Scientist: Let's start with the surface the binder covers. The target is a malonyl-coenzyme:anthocyanin 5-O-glucoside-6'''-O-malonyltransferase-like protein from Salvia splendens. Its strand from T37 to Y43 lies next to helices carrying V114, S121, F124 and Y125. The two starting sequences are:
Target: MTTVLETCRIPPPKGAAAELLLQLSFFDMMWLHFNTTRRLIFYNHPCSEAEFFNTIVPNLKHSLSLTLKHHLLVAANLLYPLDADNSKPAFRYISGDSVSLTIAVSGLDFDELVASHARESDQFYDLLPRTPKMSDEGSYQIVPLISLQVTLFPGRGICVGLSNHHSLSDGRSILGFMKWTQMGCRAHTRAAARAAASRMPRASSPCPWILAIGL
Starting binder: MKIRITPDKKGKEMIFPFYIDENIIIVEIVIILPNEKTVTVITPNGKLIIVDVDKEDYTIEEED

Predicted structure:
């Protein structure tokens, strides 16, 4: 059983990020990102609940904010046109945008989840965040690109989950979004994100965000 | 470097475990869309690969 203890929103540092609008062509790769980006990173890092909540979580929140400074797409939204004939999709980050972060504790068997043999895939979904509700703005639906979850397995390890699949708000919107992602091609992968990317040291760092977002 | 994976298929999804080192395991979960014969997977290094939904074993070359 996995219990959500906190849901919060993490923005970049105040005044640190420029606004961004990237128009997407029909063949831009972000649809590919949405098809394949449900990622779980399991860290073999035994720690207590006290260490997790008093040290690890505050450090993860701080490092996430710093990471967003250089990886704005993590906090950005997809502007999904309600009328595809007259508008094109875009990625947008504006002041005030933030990424959803869920903090949870799980009694699931960490060793079973990371084992190399067959396992129950339903348990992985406990470790993925629920997508925030979509909202509308004029002729666009506003779709968060990424949601994040950090889950403690007491005394055994930590999992960082990333999902860009949003929950159903309206059947037409979901089918239309899937059509846009299917009609695109795999060309131009990660081109815009790579221009802004910086690498953080992975050794000894409790900051997994670079691994989670695939940069 | 080459990474061998055996995807776990559960109905409408494929699960790709990537064993990075003894302390870090990355699991990708990919939805198989209706009537699609392939899925696209992004490796931990950001490489894009296309995987046949009916094939059981893969060897992936990754450059570090």
């Amino acid at each position: 059983m996995t219990t959500v203890l906190e849901t919060c929103r993490i923005p970049p540092p105040k005044g640190a990020a420029a606004e961004l609008l990237l128009q997407l062509s029909f063949f831009d790769m972000m649809w590919l990102h949405f098809n394949t980006t449900r990622r779980l990173i399991f860290y073999n890092h035994p720690c207590s609940e006290a260490e997790f909540f008093n040290t690890i979580v505050p450090n993860l929140k701080h490092s996430l904010s710093l990471t967003l400074k250089h990886h704005l797409l993590v906090a950005a939204n997809l502007l999904y046109p309600l009328d595809a004939d007259n508008s094109k999709p875009a990625f947008r980050y504006i002041s005030g945008d933030s990424v959803s972060l869920t903090i949870a504790v799980s009694g699931l068997d960490f060793d079973e989840l990371v084992a190399s043999h067959a396992r129950e895939s339903d348990q992985f979904y406990d470790l993925l965040p629920r997508t925030p509700k979509m909202s509308d703005e004029g002729s666009y639906q506003i779709v968060p690109l990424i949601s994040l979850q950090v889950t403690l397995f007491p005394g055994r390890g930590i999992c960082v989950g990333l999902s860009n699949h949003h929950s159903l708000s309206d059947g037409r919107s979901i089918l239309g979004f899937m059509k846009w992602t299917q009609m695109g091609c795999r060309a131009h992968t990660r081109a815009a994100a790579r221009a802004a990317a910086s690498r953080m040291p992975r050794a000894s760092s409790p900051c997994p965000w670079i691994l989670a977002i695939g940069l | 470097m080459k990474i061998r994976i055996t995807p776990d298929k559960k109905g409408k999804e494929m699960i790709f475990p990537f064993y990075i080192d003894e302390n870090i395991i990355i699991v990708e979960i990919v939805i198989i869309l209706p009537n699609e014969k392939t899925v696209t997977v992004i490796t931990p290094n950001g490489k894009l690969i296309i995987v046949d939904v009916d094939k059981e074993d893969y060897t992936i070359e990754e450059e570090d």

Colleague: The binder's third strand, I24 to I31, lines up with that target strand, backbone to backbone. Binder I25, V27 and I29 turn toward target V114, F42 and F124, while I24, I26, E28 and V30 meet Y43, I41, R39 and T36. Structures and binding changes alike are computed predictions, and no measurement has confirmed them. A mutant predicted to bind better becomes the reference; otherwise the reference stays.

Scientist: The first mutant carries I42→T on strand 4 and I50→T on strand 5. I42's backbone hydrogen-bonds to target R39, and I50 has no steady target contact. Is predicted binding preserved, improved or reduced?

Colleague: Reduced, by prediction, so the reference stays. Neither threonine keeps a steady target contact, and the pose shifts. Binder D8, K10 and E13 gain polar contacts with S121, D122 and R38, but I29 loses its packing on F124. Perhaps the new polar contacts don't repay that lost greasy one.

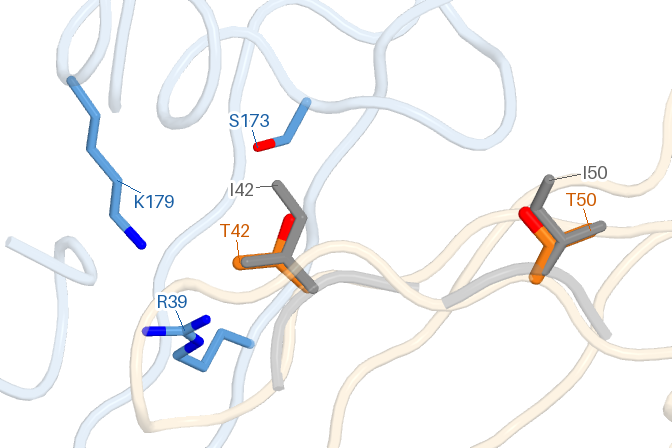
Close-up of I42→T and I50→T, old side chains gray, new ones orange and target residues R39, S173 and K179 blue, with the old binder laid onto the new pose. Here and below, any dashes link polar atoms that lie close in one sampled model; a bond that most other predictions lack is treated as absent in the text.

Scientist: Next, E13→D on strand 2 with E28→R on strand 3. E13 hydrogen-bonds to Y125 and packs against it; E28 forms a salt bridge with R39. How would this mutant fare against the reference?

Colleague: Likely much worse than the reference, which stays. The model settles on no reliable pose, so new contacts can't be read. One plausible cause is R28 facing R39, where like charges repel, but E13→D came along and can't be cleared.

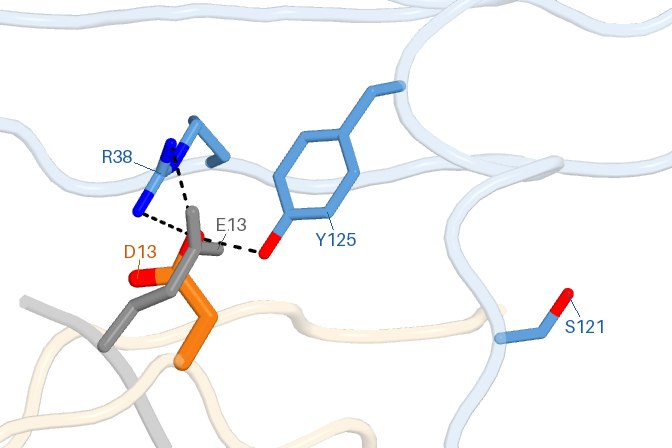
Close-up of E13→D with target residues R38, S121 and Y125.

Scientist: Now I25→F and V27→W on strand 3, plus L33→T in the loop after it. I25 packs on V114, V27 sits against F42 and F124, and L33 only grazes N35. What's the likely effect?

Colleague: Likely a large loss in binding, so the reference is unchanged. Again the prediction gives no trustworthy placement. Tryptophan is far bulkier than valine, and the space between F42 and F124 may not admit it. The other two edits could contribute.

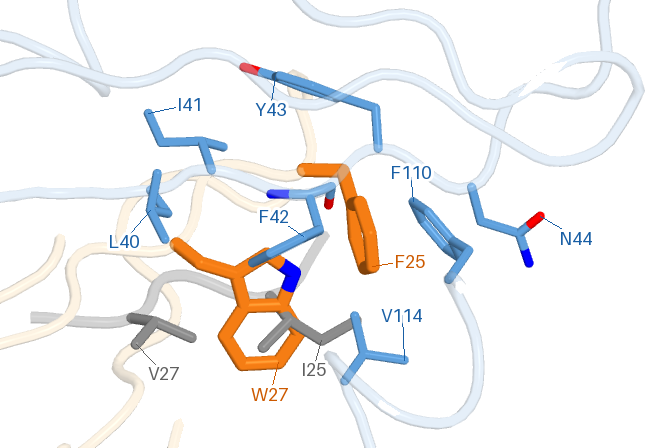
Close-up of V27→W and I25→F with target residues L40, I41, F42, Y43, N44, F110 and V114, the variant laid onto the earlier design's pose.

Scientist: The next mutant has E28→Y, which removes the salt bridge to R39, and P44→D, in a loop without steady target contact. How is the favourability of binding affected?

Colleague: It is predicted to go down sharply, and the reference stays. The modelled pose is too uncertain to show what Y28 or D44 touches. The contacts don't explain the result, and either edit could be responsible.

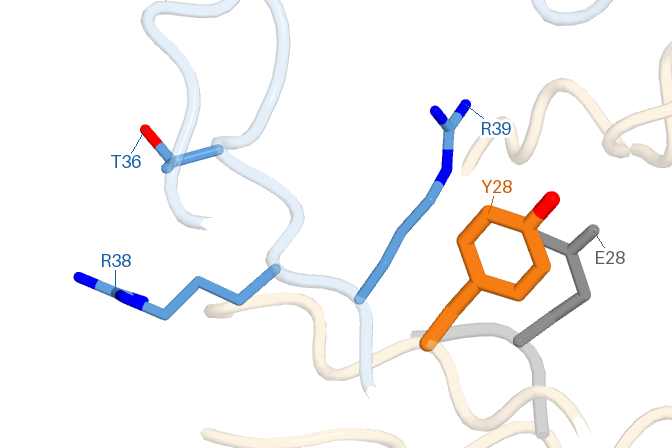
Close-up of E28→Y with target residues T36, R38 and R39.

Scientist: Take I24→L on strand 3, with G46→R and L48→F on strand 5. I24 packs on Y43; the other two have no steady target contact. Can I order this one without worrying about losing binding?

Colleague: No, binding likely drops, and by a lot. The reference stays. L24 still packs on Y43, R46 packs on R172 and hydrogen-bonds to its backbone, and F48 reaches target W31. The pose shifts, though, and I42's backbone loses its bond to R39. That one loss hardly accounts for so large a drop, so the cause is open.

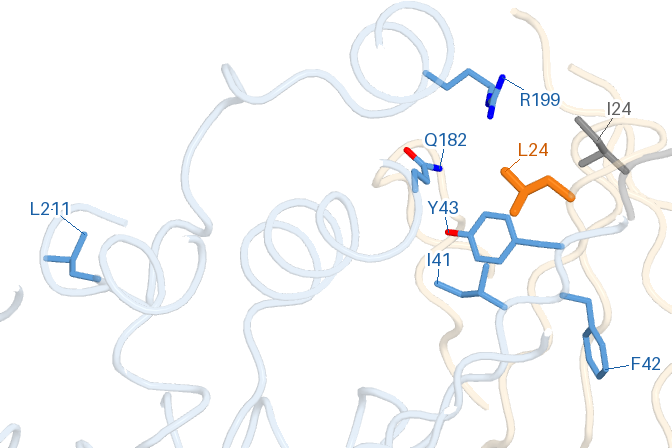
Close-up of I24→L with target residues I41, F42, Y43, Q182, R199 and L211.

Scientist: How about V30→I on strand 3 and P44→I in the loop? V30 packs on T36, and P44 has no steady contact. Is binding preserved, improved or reduced?

Colleague: Reduced, by a wide margin in the prediction, so there's no new reference. No dependable pose comes out. Isoleucine is only slightly larger than valine, and the contacts don't say whether position 30, position 44 or the pair is at fault.

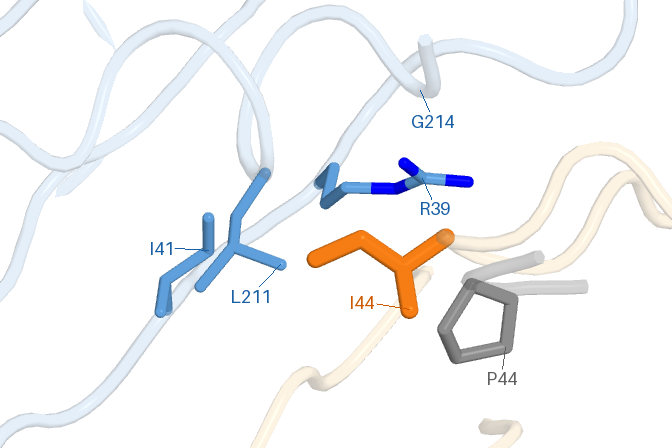
Close-up of P44→I with target residues R39, I41, L211 and G214, the variant laid onto the earlier design's pose.

Scientist: Here are three edits along strand 3: I25→V, I29→Q and I31→D. The originals pack on V114, F124 and R38 in turn. How would they fare relative to the reference?

Colleague: Likely far worse than the reference, which holds its place. The model can't position this mutant with confidence. Q29 and D31 put polar and charged groups where greasy side chains had been, a likely problem beside F124, though the edits can't be separated.

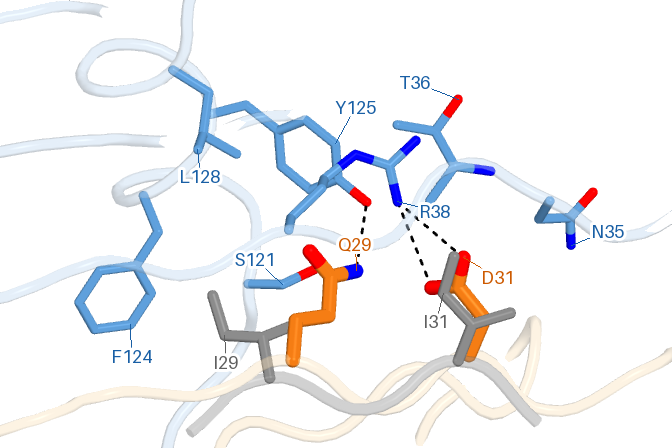
Close-up of I29→Q and I31→D with target residues N35, T36, R38, S121, F124, Y125 and L128.

Scientist: And I25→Q with I29→G, at two of the same strand 3 positions, facing V114 and F124? What's the likely effect?

Colleague: Likely a large loss in binding; the reference stays. The predicted pose is unreliable here too. Glutamine is polar and glycine has no side chain to pack, so the pair probably gives up much of the greasy contact with the helices.

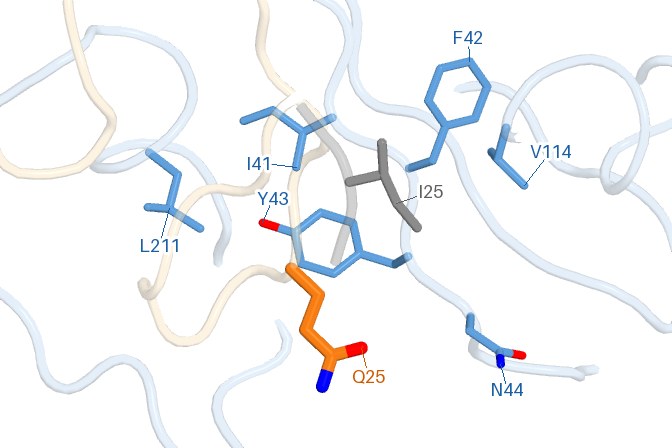
Close-up of I25→Q with target residues I41, F42, Y43, N44, V114 and L211, the variant laid onto the earlier design's pose.

Scientist: Now I31→R on strand 3, where isoleucine packs on R38, with L48→Y and I50→L on strand 5, away from steady target contact. Does the favourability of binding change?

Colleague: It is predicted to go down, so the reference stays. R31 merely grazes N35, and the strand 5 edits still make no steady contact. The pose shifts: E13 gains a salt bridge with R38, while I29 loses F124 and I42 loses R39. An arginine near R38 may be repelled, but its partners remain possible causes.

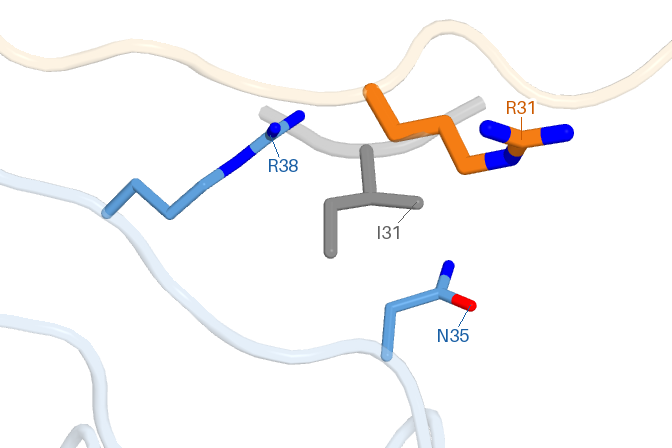
Close-up of I31→R with target residues N35 and R38.

Scientist: Next come N23→D in a loop, with V27→I and E28→Y on strand 3. N23 pairs with N44 through its backbone, V27 packs on F42 and F124, and E28 bridges to R39. Can I order this mutant without worrying?

Colleague: Yes, binding should improve by prediction, and this mutant becomes the reference. D23 keeps the backbone pairing, I27 keeps its packing, and Y28 now packs on T37 and R39. I15 also reaches R119, and V30 packs on N35. Larger greasy and aromatic side chains may suit this strand, but no single edit can take the credit.

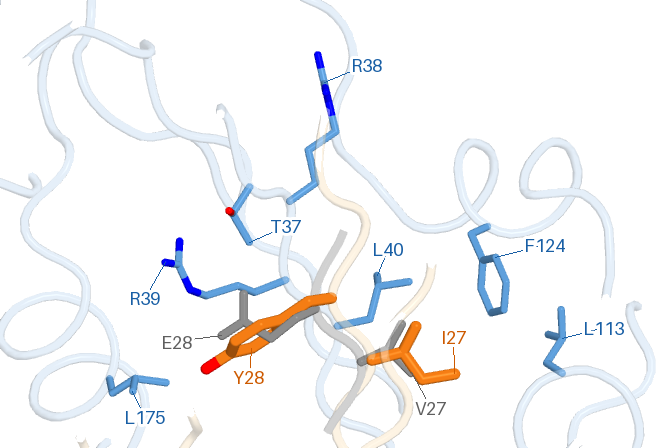
Close-up of V27→I and E28→Y with target residues T37, R38, R39, L40, L113, F124 and L175, the old binder laid onto the new pose.

Scientist: From that reference, K10→L in a loop, with I24→W and I26→Y on strand 3. K10 forms a salt bridge with D122, I24 packs on Y43, and I26 on I41. Is binding preserved, improved or reduced?

Colleague: Reduced, and strongly, according to the prediction. The reference stays. No clear pose emerges. Leucine can't form K10's salt bridge, and two bulky aromatics enter the strand; any of these could matter.

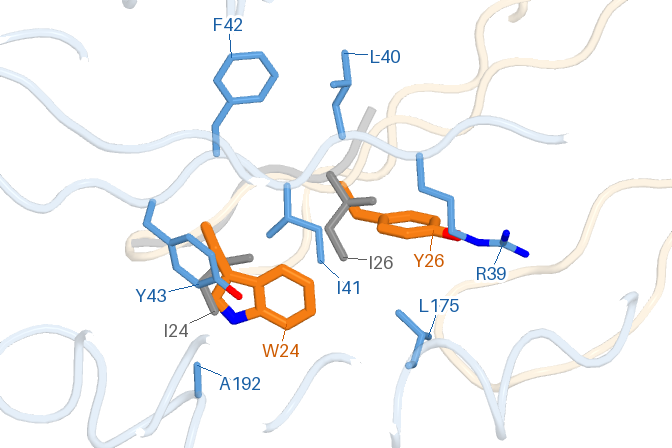
Close-up of I24→W and I26→Y with target residues R39, L40, I41, F42, Y43, L175 and A192.

Scientist: K10→L again, this time with V30→H on strand 3, where valine packs on N35. How would it fare against the reference?

Colleague: Likely far worse than the reference, which is kept. The pose is again unresolved. The uncharged leucine gives up the attraction to D122, which may hurt, but H30 is also new, so the loss can't be assigned.

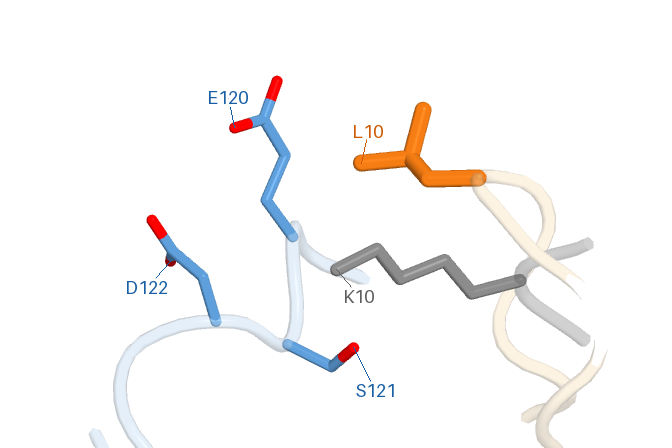
Close-up of K10→L with target residues E120, S121 and D122.

Scientist: Now V30→L with I32→N, in the loop just after strand 3. V30 packs on N35, and I32 only brushes it. What's the likely effect?

Colleague: Likely a large loss in binding, so no change of reference. L30 packs on T37, and N32 hydrogen-bonds to N35 through both backbone and side chain. Meanwhile E36 loses its bond to N35, I31 its packing on T36, and I15 its packing on R119. The new polar contacts seem not to repay those losses.

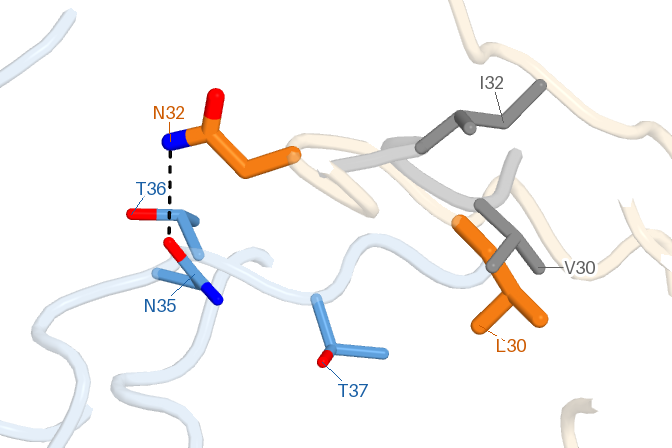
Close-up of V30→L and I32→N with target residues N35, T36 and T37.

Scientist: On the first two strands, T6→I and E13→R. T6 grazes S116; E13 hydrogen-bonds to S121 and Y125 and packs on Y125. How is the favourability of binding affected?

Colleague: It is predicted to be essentially unaffected, and the reference stays. I6 packs on S116, H117 and A118. R13 holds S121 and Y125 and adds a salt bridge with D122, its opposite charge. Y19 loses its contacts with S116, so gains and losses may cancel.

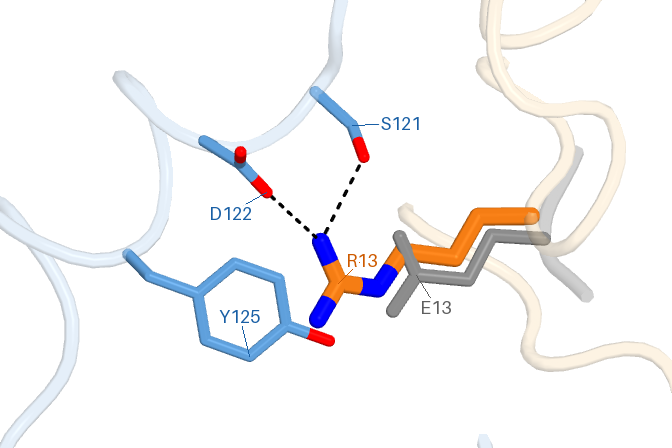
Close-up of E13→R with target residues S121, D122 and Y125.

Scientist: Then two loop edits, D8→L and I32→L. D8 packs on A118 and hydrogen-bonds to R119's backbone; I32 lightly touches N35. Can I order this without losing binding?

Colleague: Yes, binding should hold steady by prediction, though the reference doesn't change. L8 barely meets A118, and L32 touches N35 as lightly as before. I15 loses R119, and T40's backbone loses N35. D8's polar contact may therefore contribute little.

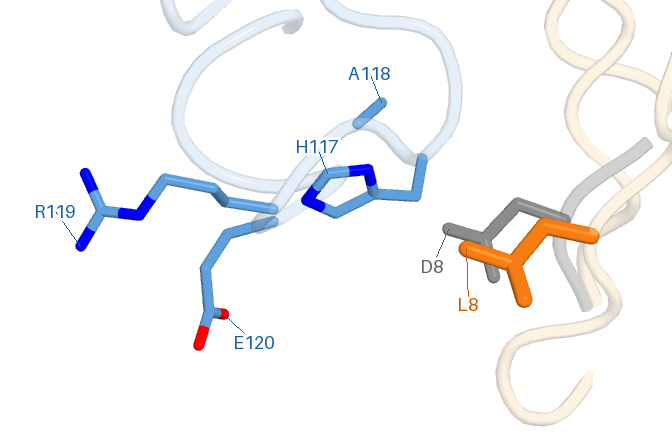
Close-up of D8→L with target residues H117, A118, R119 and E120.

Scientist: What about P17→F on strand 2 and E36→Q in a loop? P17 has no steady target contact, while E36 hydrogen-bonds to N35. Is binding preserved, improved or reduced?

Colleague: Improved, by prediction, and this mutant is the new reference. F17 packs on V114 and S116, Q36 keeps its bond to N35, and R4 now packs on S116. Y19 loses its packing there. Greasy contact with V114 is a likely help, though the edits weren't separated.

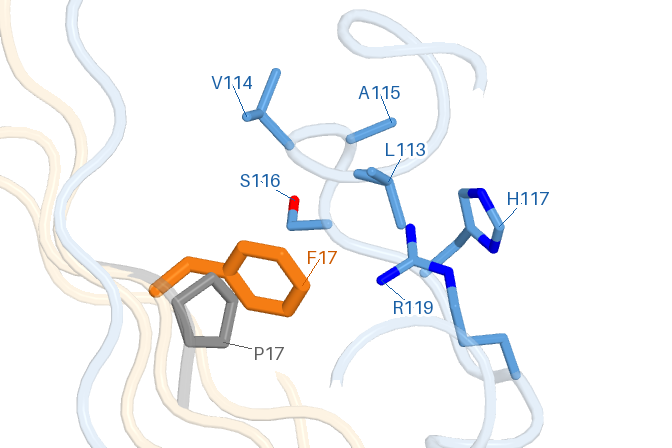
Close-up of P17→F with target residues L113, V114, A115, S116, H117 and R119.

Scientist: With phenylalanine there, F17→I, plus D23→N in the loop that pairs with N44. How would it fare against the reference?

Colleague: Likely on par with the reference, which stays. I17 touches V114, A115 and S116 only lightly, and N23 keeps the backbone pairing. R4 gains a bond to S116's backbone, and T6 packs on A118. A greasy residue at 17 may be enough, aromatic or not.

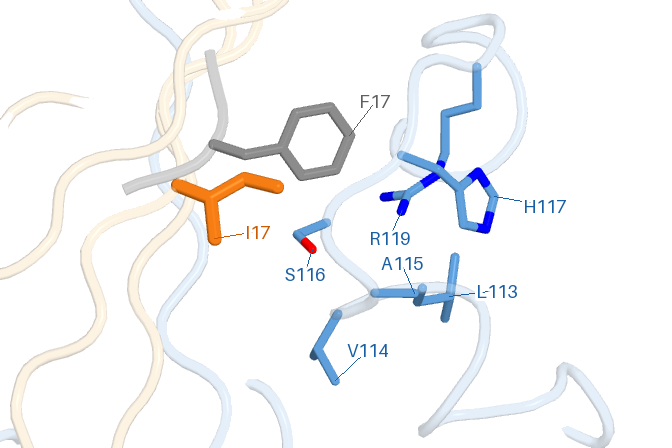
Close-up of F17→I with target residues L113, V114, A115, S116, H117 and R119.

Scientist: Lastly for me, K9→Y and D23→M in loops, with L48→G on strand 5. K9 and D23 pair with R119 and N44 through their backbones; L48 has no steady contact. What's the likely effect?

Colleague: Likely no real change, so the reference stays. Both backbone pairings survive. Y9 adds packing on A118, R119 and E120, and M23 packs on Y43 and N44, yet the predicted binding doesn't move. The contacts don't show why the extra packing brings no gain.

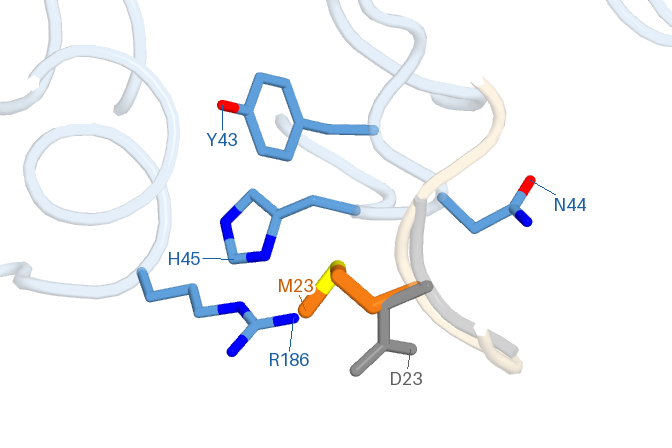
Close-up of D23→M with target residues Y43, N44, H45 and R186.

Scientist: So which design ends up best?

Colleague: The one carrying P17→F, N23→D, V27→I, E28→Y and E36→Q, predicted to bind far better than the start.
Final binder: MKIRITPDKKGKEMIFFFYIDEDIIIIYIVIILPNQKTVTVITPNGKLIIVDVDKEDYTIEEED

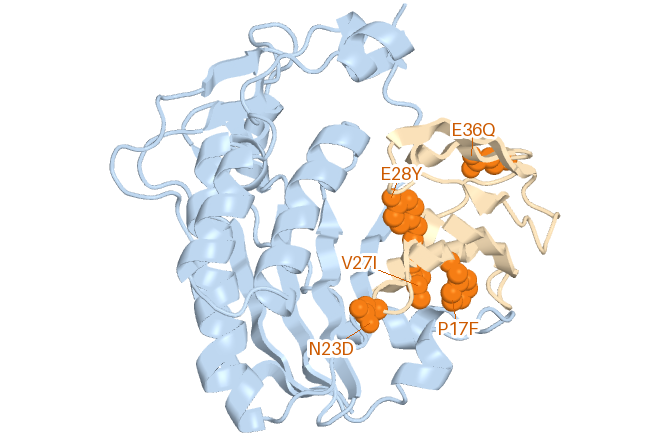
The whole final complex, target pale blue and binder pale orange, with the side chains that differ from the start as orange spheres.

Scientist: What does this target want from a binder, then?

Colleague: The predictions favor a greasy third strand that pairs with the target's R38 to F42 backbone. Positions 25, 27 and 29 face V114, F42 and F124. Isoleucine sits at all three in the best design, and mutants with polar, glycine or tryptophan replacements there fared far worse, always with other edits present. Position 31 also looks better greasy than charged.

Scientist: And around that strand?

Colleague: Tyrosine at 28 can lie against T37 and R39, but it appears in one losing mutant and one winning one, so its partners matter. Arginine there is a poor bet beside R39. Valine at 30 is the cautious choice, since every mutant that changed it lost, though never alone. On strand 2, a greasy residue at 17 suits V114, and 13 accepts glutamate or arginine near S121 and Y125. Keep lysine at 10 for D122, because both mutants without it did badly. Position 23 is forgiving as long as its backbone still pairs with N44. And treat 44 with care: it touches nothing steadily, yet both mutants that changed it fell far behind, for reasons the contacts don't reveal.